Antibody variants against the ArcR HTH domain

Our target is the crp-type HTH domain of ArcR, a transcriptional regulator from Staphylococcus aureus: KFAKDRIIKLICHLCQTVGYDQDEFYEIKQFLTIQLMSDMAGISRETAGHIIHELKDEKLVVKDHKNWLVSKHL

Our starting antibody Fv, numbered sequentially along each chain, is: VH: QVQLVQSGAEVKKPGASVKVSCKASGYNLAESTLNWMRQAPGQGLEWMGNIFRNGLLIKYADKFQGRVTFTLDTSISTAYMELSRLRSDDTAVYYCARNGGGEIPLAYWGQGTLVTVSS VL: DVVMTQSPLSLPVTLGQPASISCRSSQSLLNLFGITLLHWYLQKPGQSPQLLIYKVSNRASGVPDRFSGSGSGTDFTLKISRVEAEDVGVYYCMQSRYFPHTFGQGTKLEIK

Here is the predicted structure of the unmutated complex.
């Protein structure tokens, strides 16, 4: 639960600082991996991976080629 | 100038399917979210779902899941909504609508397509 | 689904007088980015709906300044400072915070 909050807070911060407005999503065009997110949020890669998988299942985060799309409904 | 022009009225029997088209001009259909709504005679508006970035993400309202399909043909700038297994309570005016930039939902609407389902 | 409740459902108004329409949502419409996703549409007789107000208080292009929106959280209001004949129609609030997007029942504004 704390880990999920950390990842969501990180993603929101990235959207607000470097995200491009793409209608119902922010698009993060910078290089961003699950490993990098885990390092920045201070959690294990395995935990970050599970959280990202949950967010993808809910259609709140989508990987489109190299870019991440983050739902404004997050 | 954004414009959405829908196909003409249709009369269908229960159990049939209908495919409503929505032709876009003045913007790239693949780069914006297109929504579908309906409005039964004398009733309010009901959101049916939307399609984003040439089908990368498609959301159907649960009520229509399994009966509705959204597609895009970007070569002719046309979106389609197909509703199957029609019932008399599917009689409604169907609208397509495009979001505006910056989370401005349903900023531009088509003229509507009346679909009448009767035996 | 988020329930959007409008009040009143029928609104007869004397020409030139103010009008006010209330919209209440069953959940907060504020997203994690600090944006409240509540919008207002007008459907004039025989026409498609048209956007009036987005994100609570922003007027869409071409909408007269006699229209204003306010509110926060779950309680929202559309105001018309002086009703004109062209304002006749059905007003809908709509939330886009959650899927499915949902509309209020509509408020029919008429000149009495």
């Amino acid at each position: 639960k704390f880990a999920k909050d950390r990842i969501i807070k990180l993603i929101c911060h990235l959207c607000q600082t470097v995200g491009y407005d793409q209608d119902e999503f922010y698009e993060i065009k910078q290089f961003l991996t699950i490993q990098l997110m885990s390092d920045m949020a201070g959690i294990s890669r395995e935990t970050a991976g599970h959280i990202i998988h949950e967010l993808k299942d809910e259609k709140l985060v989508v990987k489109d080629h190299k870019n991440w799309l983050v739902s404004k409904h997050l | 100038q954004v414009q959405l022009v829908q196909s003409g009225a249709e009369v269908k029997k229960p159990g049939a399917s209908v495919k409503v088209s929505c032709k876009a001009s003045g913007y790239n259909l693949a780069e914006s979210t297109l929504n579908w709504m309906r409005q039964a005679p004398g009733q309010g508006l009901e959101w049916m779902g939307n399609i984003f970035r040439n089908g990368l993400l498609i959301k159907y309202a649960d009520k229509f899941q399994g009966r509705v399909t959204f597609t895009l043909d970007t070569s002719i700038s046309t979106a389609y909504m197909e509703l199957s297994r029609l019932r008399s309570d599917d009689t409604a005016v169907y609208y397509c609508a495009r979001n505006g930039g910056g989370e401005i939902p349903l900023a531009y609407w088509g003229q509507g397509t009346l679909v009448t389902v009767s035996s | 689904d988020v329930v959007m409740t409008q009040s009143p459902l029928s609104l007869p108004v004397t020409l030139g007088q103010p009008a006010s329409i209330s919209c209440r949502s069953s959940q907060s419409l504020l997203n994690l980015f600090g944006i409240t996703l509540l919008h207002w549409y007008l459907q004039k007789p025989g026409q498609s709906p048209q956007l009036l107000i987005y994100k609570v208080s922003n007027r869409a292009s071409g909408v007269p300044d006699r229209f204003s929106g306010s509110g926060s959280g779950t309680d929202f209001t559309l105001k018309i400072s002086r009703v004109e004949a062209e304002d006749v129609g059905v007003y809908y609030c709509m939330q886009s915070r959650y899927f499915p997007h949902t509309f209020g029942q509509g408020t029919k504004l008429e000149i009495k």

Every structure and outcome here is computed from models of the interface, and none is measured.

We begin with H:L57V in CDR-H2, and predicted binding is improved. (H: and L: mark the heavy and light chains; target residues have no prefix.) Leucine rests against target residues F25, K59 and V62. Valine keeps F25 and V62, and touches K59 in later models, so the smaller side chain may simply fit more comfortably. This variant becomes the incumbent, on which we build.

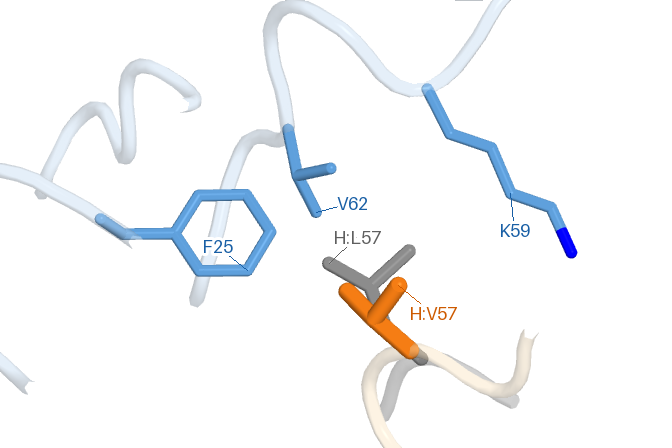
H:L57V is shown with the old side chain gray, the new one orange, and target residues F25, K59 and V62 blue. These views use one predicted model apiece and draw its polar contacts as dashes; the description keeps to bonds found in a majority of the models.

Next comes L:F99Y in CDR-L3, which leaves predicted binding about the same. Both rings lie against H73, and the hydroxyl adds hydrogen bonds to E24 and H73. Those bonds may only repay the cost of taking the hydroxyl out of water. We keep phenylalanine.

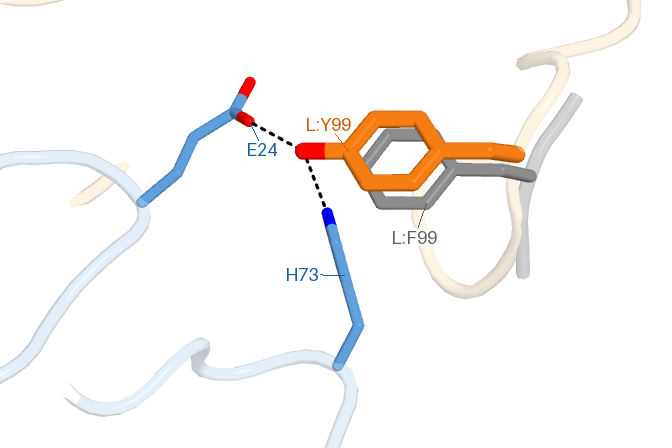
L:F99Y appears beside target E24 and H73.

H:L56D, in CDR-H2, makes little difference to the calculation. Leucine's contacts with V62 and D64 give way to a negative charge near the acidic D64, while H:F52 gains a contact with L69. Perhaps that gain offsets the loss. The incumbent stays.

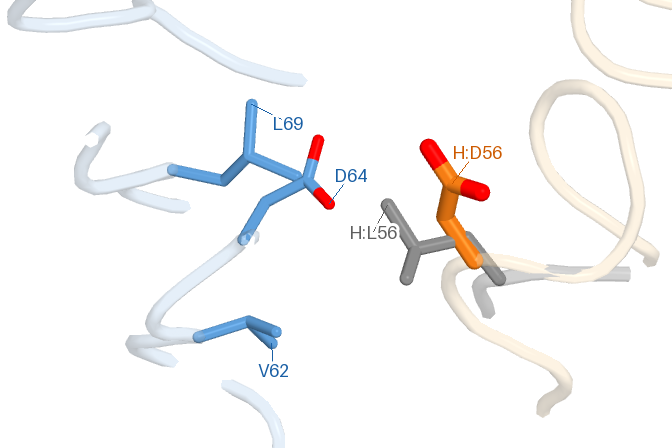
H:L56D is drawn with target V62, D64 and L69.

In CDR-L1, L:F33Q is disfavored by the calculation. Phenylalanine nestles against C12, C15 and Q16 on a target helix, as well as Y26 and K72. Glutamine cannot be placed reliably, so we can only infer that a flexible, polar side chain is a poor substitute for that ring.

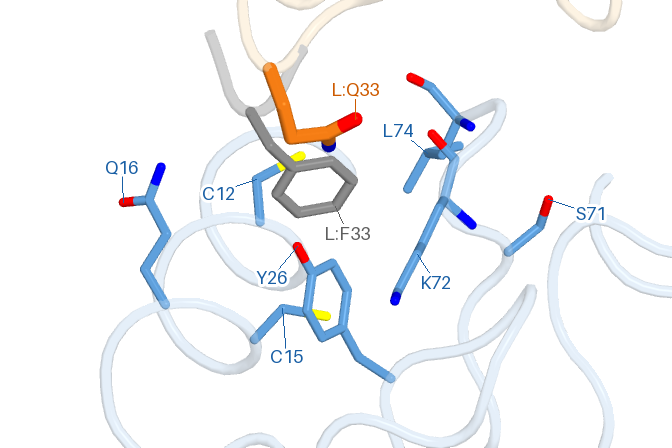
L:F33Q is shown with target residues including C12, C15, Q16, Y26 and K72.

With H:N50W in CDR-H2, predicted binding is essentially unchanged. Asparagine's hydrogen bond to E24 is exchanged for a large ring lying against E24 and F25. It looks like an even trade, and we retain asparagine.

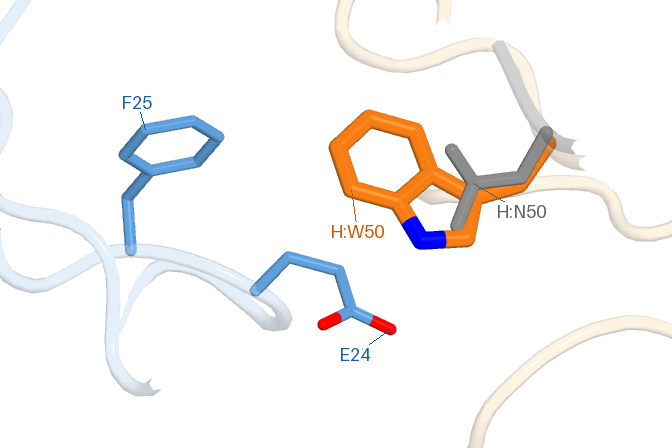
H:N50W appears with target E24 and F25.

Now we turn to CDR-H3, where H:E103Y outperforms the incumbent in silico by a wide margin. Glutamate leans on K72, forms a salt bridge with it and hydrogen-bonds to Y26. Tyrosine gives up both polar links, but spreads across D23, E24, K72 and H73 and hydrogen-bonds to H73. Spanning these target loops with one ring seems to be worth more than the charge pair. We carry this replacement forward.

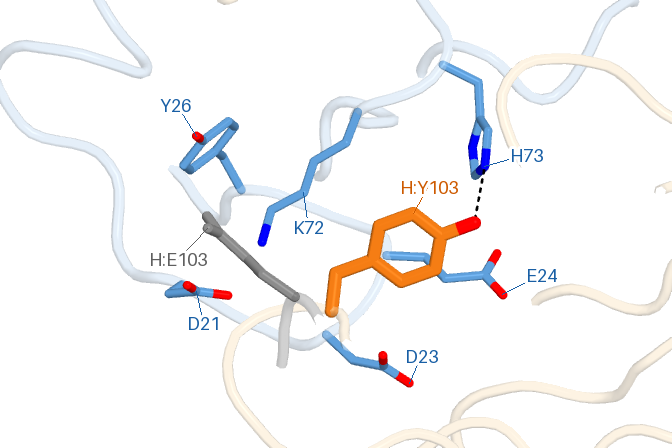
H:E103Y is drawn among target D21, D23, E24, Y26, K72 and H73.

L:H101Y, in CDR-L3, comes out roughly level in silico. The binder's histidine only grazes H73, whereas tyrosine presses against it and hydrogen-bonds to both E24 and H73. As with L:F99Y, extra bonds to this pair bring no clear benefit, and the incumbent stands.

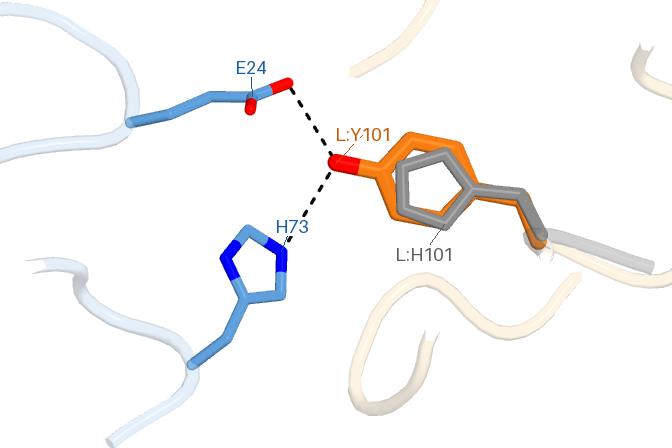
L:H101Y is shown beside target E24 and H73.

The next round makes H:N99R in CDR-H3, and predicted binding is sharply reduced. Asparagine sits against D23 and hydrogen-bonds to D23 and E24. You might expect arginine to suit those acids, yet the model finds no dependable position for it. The site probably has room only for a compact partner.

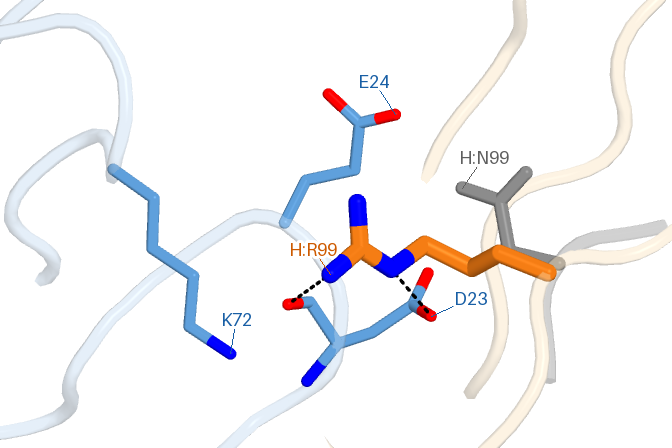
H:N99R appears with target D23, E24 and K72.

Returning to CDR-L1, L:F33Y is strongly disfavored by the calculation. The ring leaves C12, C15, Q16, Y26 and K72 and turns up against K59 and V62, implying a different docking arrangement. H:R53 also loses its contact with L69, H:K59 its contact with target K59, and L:R97 its hydrogen bond to the L74 backbone. Together with the glutamine result, this suggests that the original patch prefers a wholly nonpolar ring.

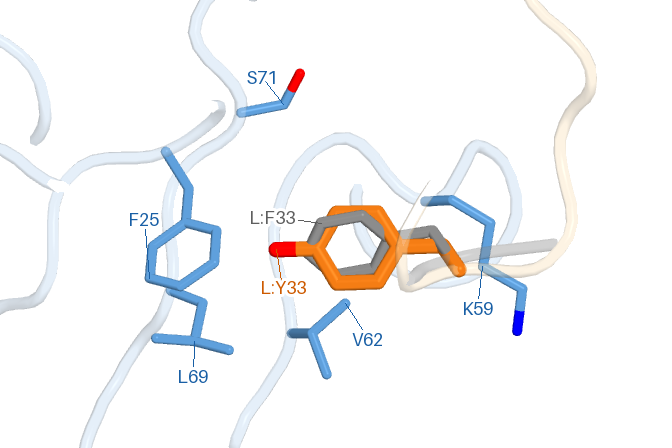
L:F33Y is shown with the old binder laid onto the new pose, near target F25, K59, V62, L69 and S71.

In the same loop, L:I35M is predicted to stabilize the complex. Isoleucine makes no consistent contact with the target, while methionine reaches K72. Its longer, unbranched side chain can plausibly lie along the hydrocarbon part of that lysine. It joins H:L57V and H:E103Y in the incumbent.

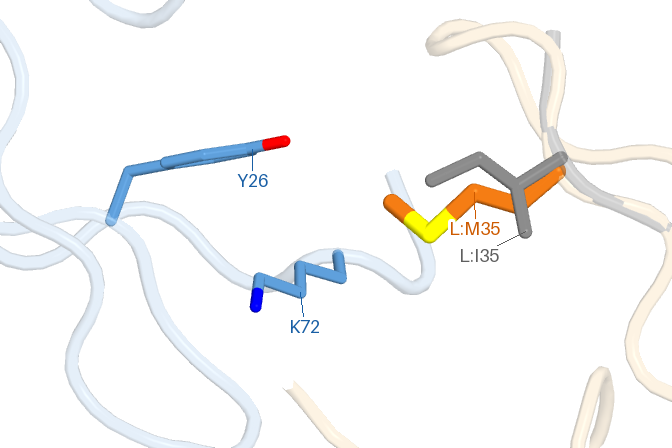
L:I35M is drawn with target Y26 and K72.

H:Y103R revisits CDR-H3 and underperforms badly in silico. Tyrosine's contacts with D23, E24, K72 and H73 disappear. Arginine instead meets D21 in a salt bridge, while bringing positive charge close to K72, and H:R53 loses its hydrogen bond to Q22. Both charged residues tried here trail tyrosine, which supports the idea that the ring's coverage matters more than a salt bridge.

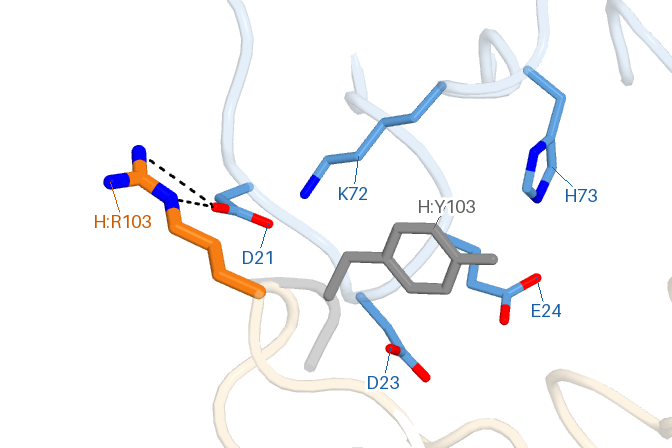
H:Y103R appears among target D21, D23, E24, K72 and H73.

The calculation is largely indifferent to H:F52K in CDR-H2. Lysine preserves phenylalanine's contact with F25 and adds packing and a salt bridge with E24, but the hydrogen bond from H:R53 to Q22 is lost. These changes may cancel, and we keep phenylalanine.

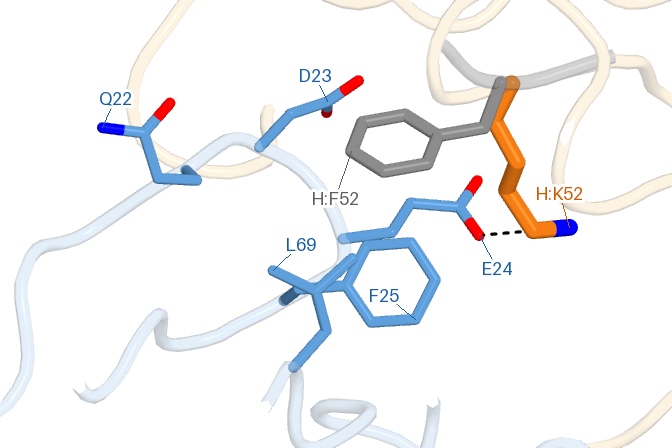
H:F52K is shown with target Q22, D23, E24, F25 and L69.

Nearby, H:L56Y is predicted to destabilize the complex. Tyrosine retains leucine's contacts with V62 and D64, adds L69 and hydrogen-bonds to the K63 backbone. Its neighbor H:V57, however, loses touch with target K59. Since the smaller aspartate is tolerated here, the ring's bulk may be disturbing the loop. Leucine stays.

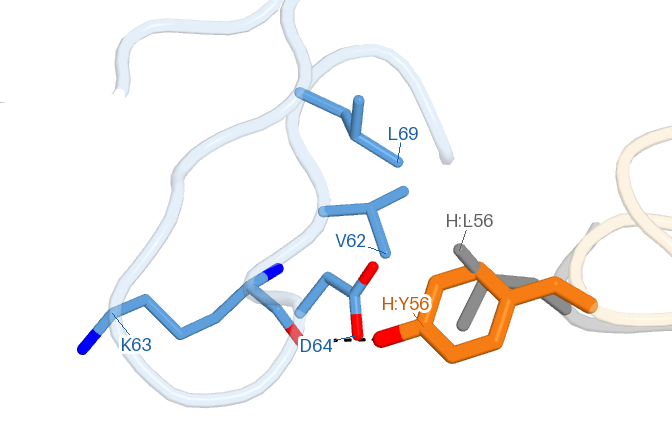
H:L56Y is drawn beside target V62, K63, D64 and L69.

After H:G100A in CDR-H3, predicted binding is much as before. Glycine and alanine both merely brush D23. Elsewhere, the H:G102 backbone gains a hydrogen bond to D21, and L:F33 picks up L74. The methyl group seems tolerated, but we do not carry it forward.

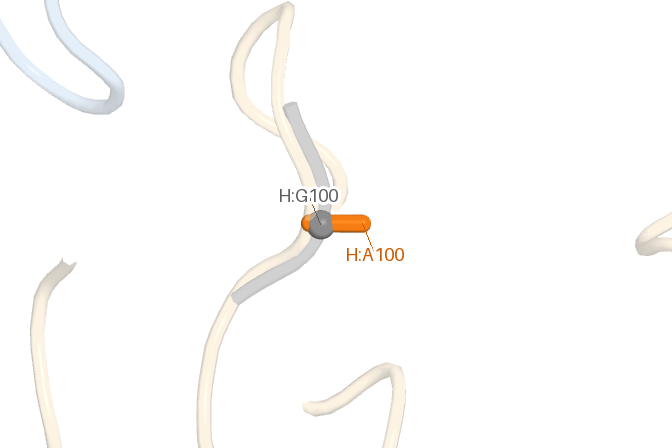
H:G100A is shown with no target residue close enough to be drawn.

H:I58W, in CDR-H2, underperforms the incumbent in silico. Either residue hydrogen-bonds to target K59 through its own backbone, so the larger side chain adds no contact. Meanwhile H:Y103 loses its packing against H73. That hints at an indirect shift, though the local contacts do not explain the result.

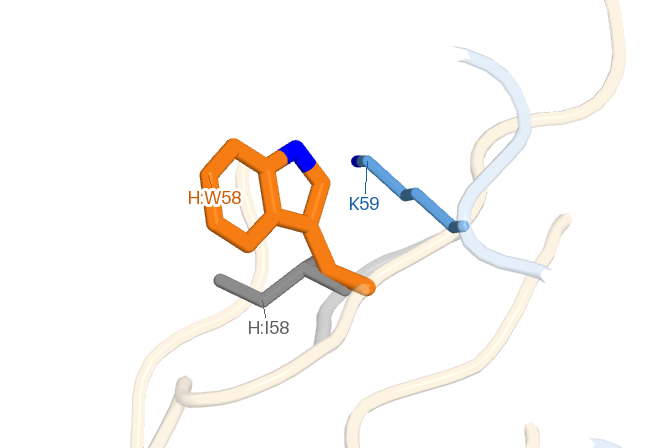
H:I58W appears beside target K59.

In CDR-H1, H:T33K is predicted to destabilize the complex severely. Threonine hydrogen-bonds to D23 through both backbone and side chain, and rests against E24. Lysine's placement is too uncertain to interpret. As with H:N99R, a long, positive side chain probably cannot reproduce the close fit of a short, polar one.

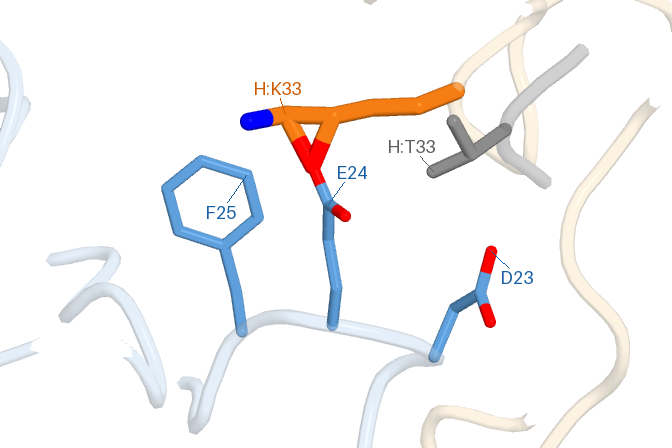
H:T33K is drawn with target D23, E24 and F25.

The best design overall is therefore H:L57V/H:E103Y/L:I35M, which far outperforms the start in silico and has a confidently predicted interface. Its sequence is: VH: QVQLVQSGAEVKKPGASVKVSCKASGYNLAESTLNWMRQAPGQGLEWMGNIFRNGLVIKYADKFQGRVTFTLDTSISTAYMELSRLRSDDTAVYYCARNGGGYIPLAYWGQGTLVTVSS VL: DVVMTQSPLSLPVTLGQPASISCRSSQSLLNLFGMTLLHWYLQKPGQSPQLLIYKVSNRASGVPDRFSGSGSGTDFTLKISRVEAEDVGVYYCMQSRYFPHTFGQGTKLEIK

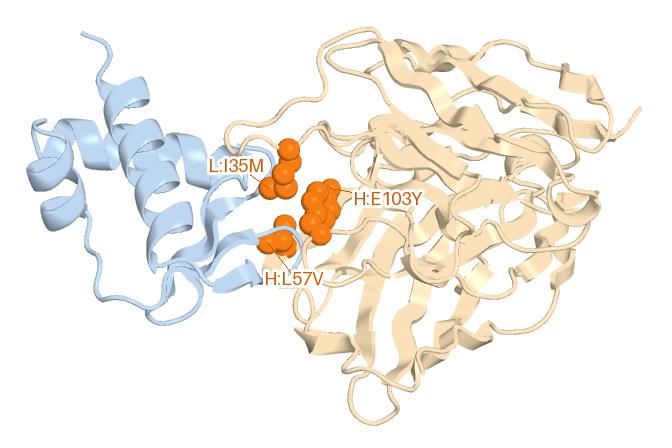
The whole final complex is shown with the target pale blue, the binder pale orange, and side chains that differ from the start as orange spheres.

So what does this target want from a binder? At its acidic D23 and E24 loop, the predictions favor short hydrogen-bonding side chains, H:T33 and H:N99. They favor a tyrosine, H:Y103, linking that loop to K72 and H73, and a flexible, nonpolar L:M35 alongside K72. Against the helix bearing C12, C15 and Q16, they prefer the plain aromatic ring of L:F33, and against F25 and V62, the compact, hydrophobic H:V57.

There is more latitude at H:N50, H:F52, H:G100, L:F99 and L:H101, where the replacements tried change little. The predictions advise against long, positive side chains at H:T33, H:N99 and H:Y103, polar groups at L:F33, and bulky rings at H:L56 and H:I58. On this surface, an added hydrogen bond or salt bridge is not enough by itself to improve predicted binding; the side chain apparently has to fit as well.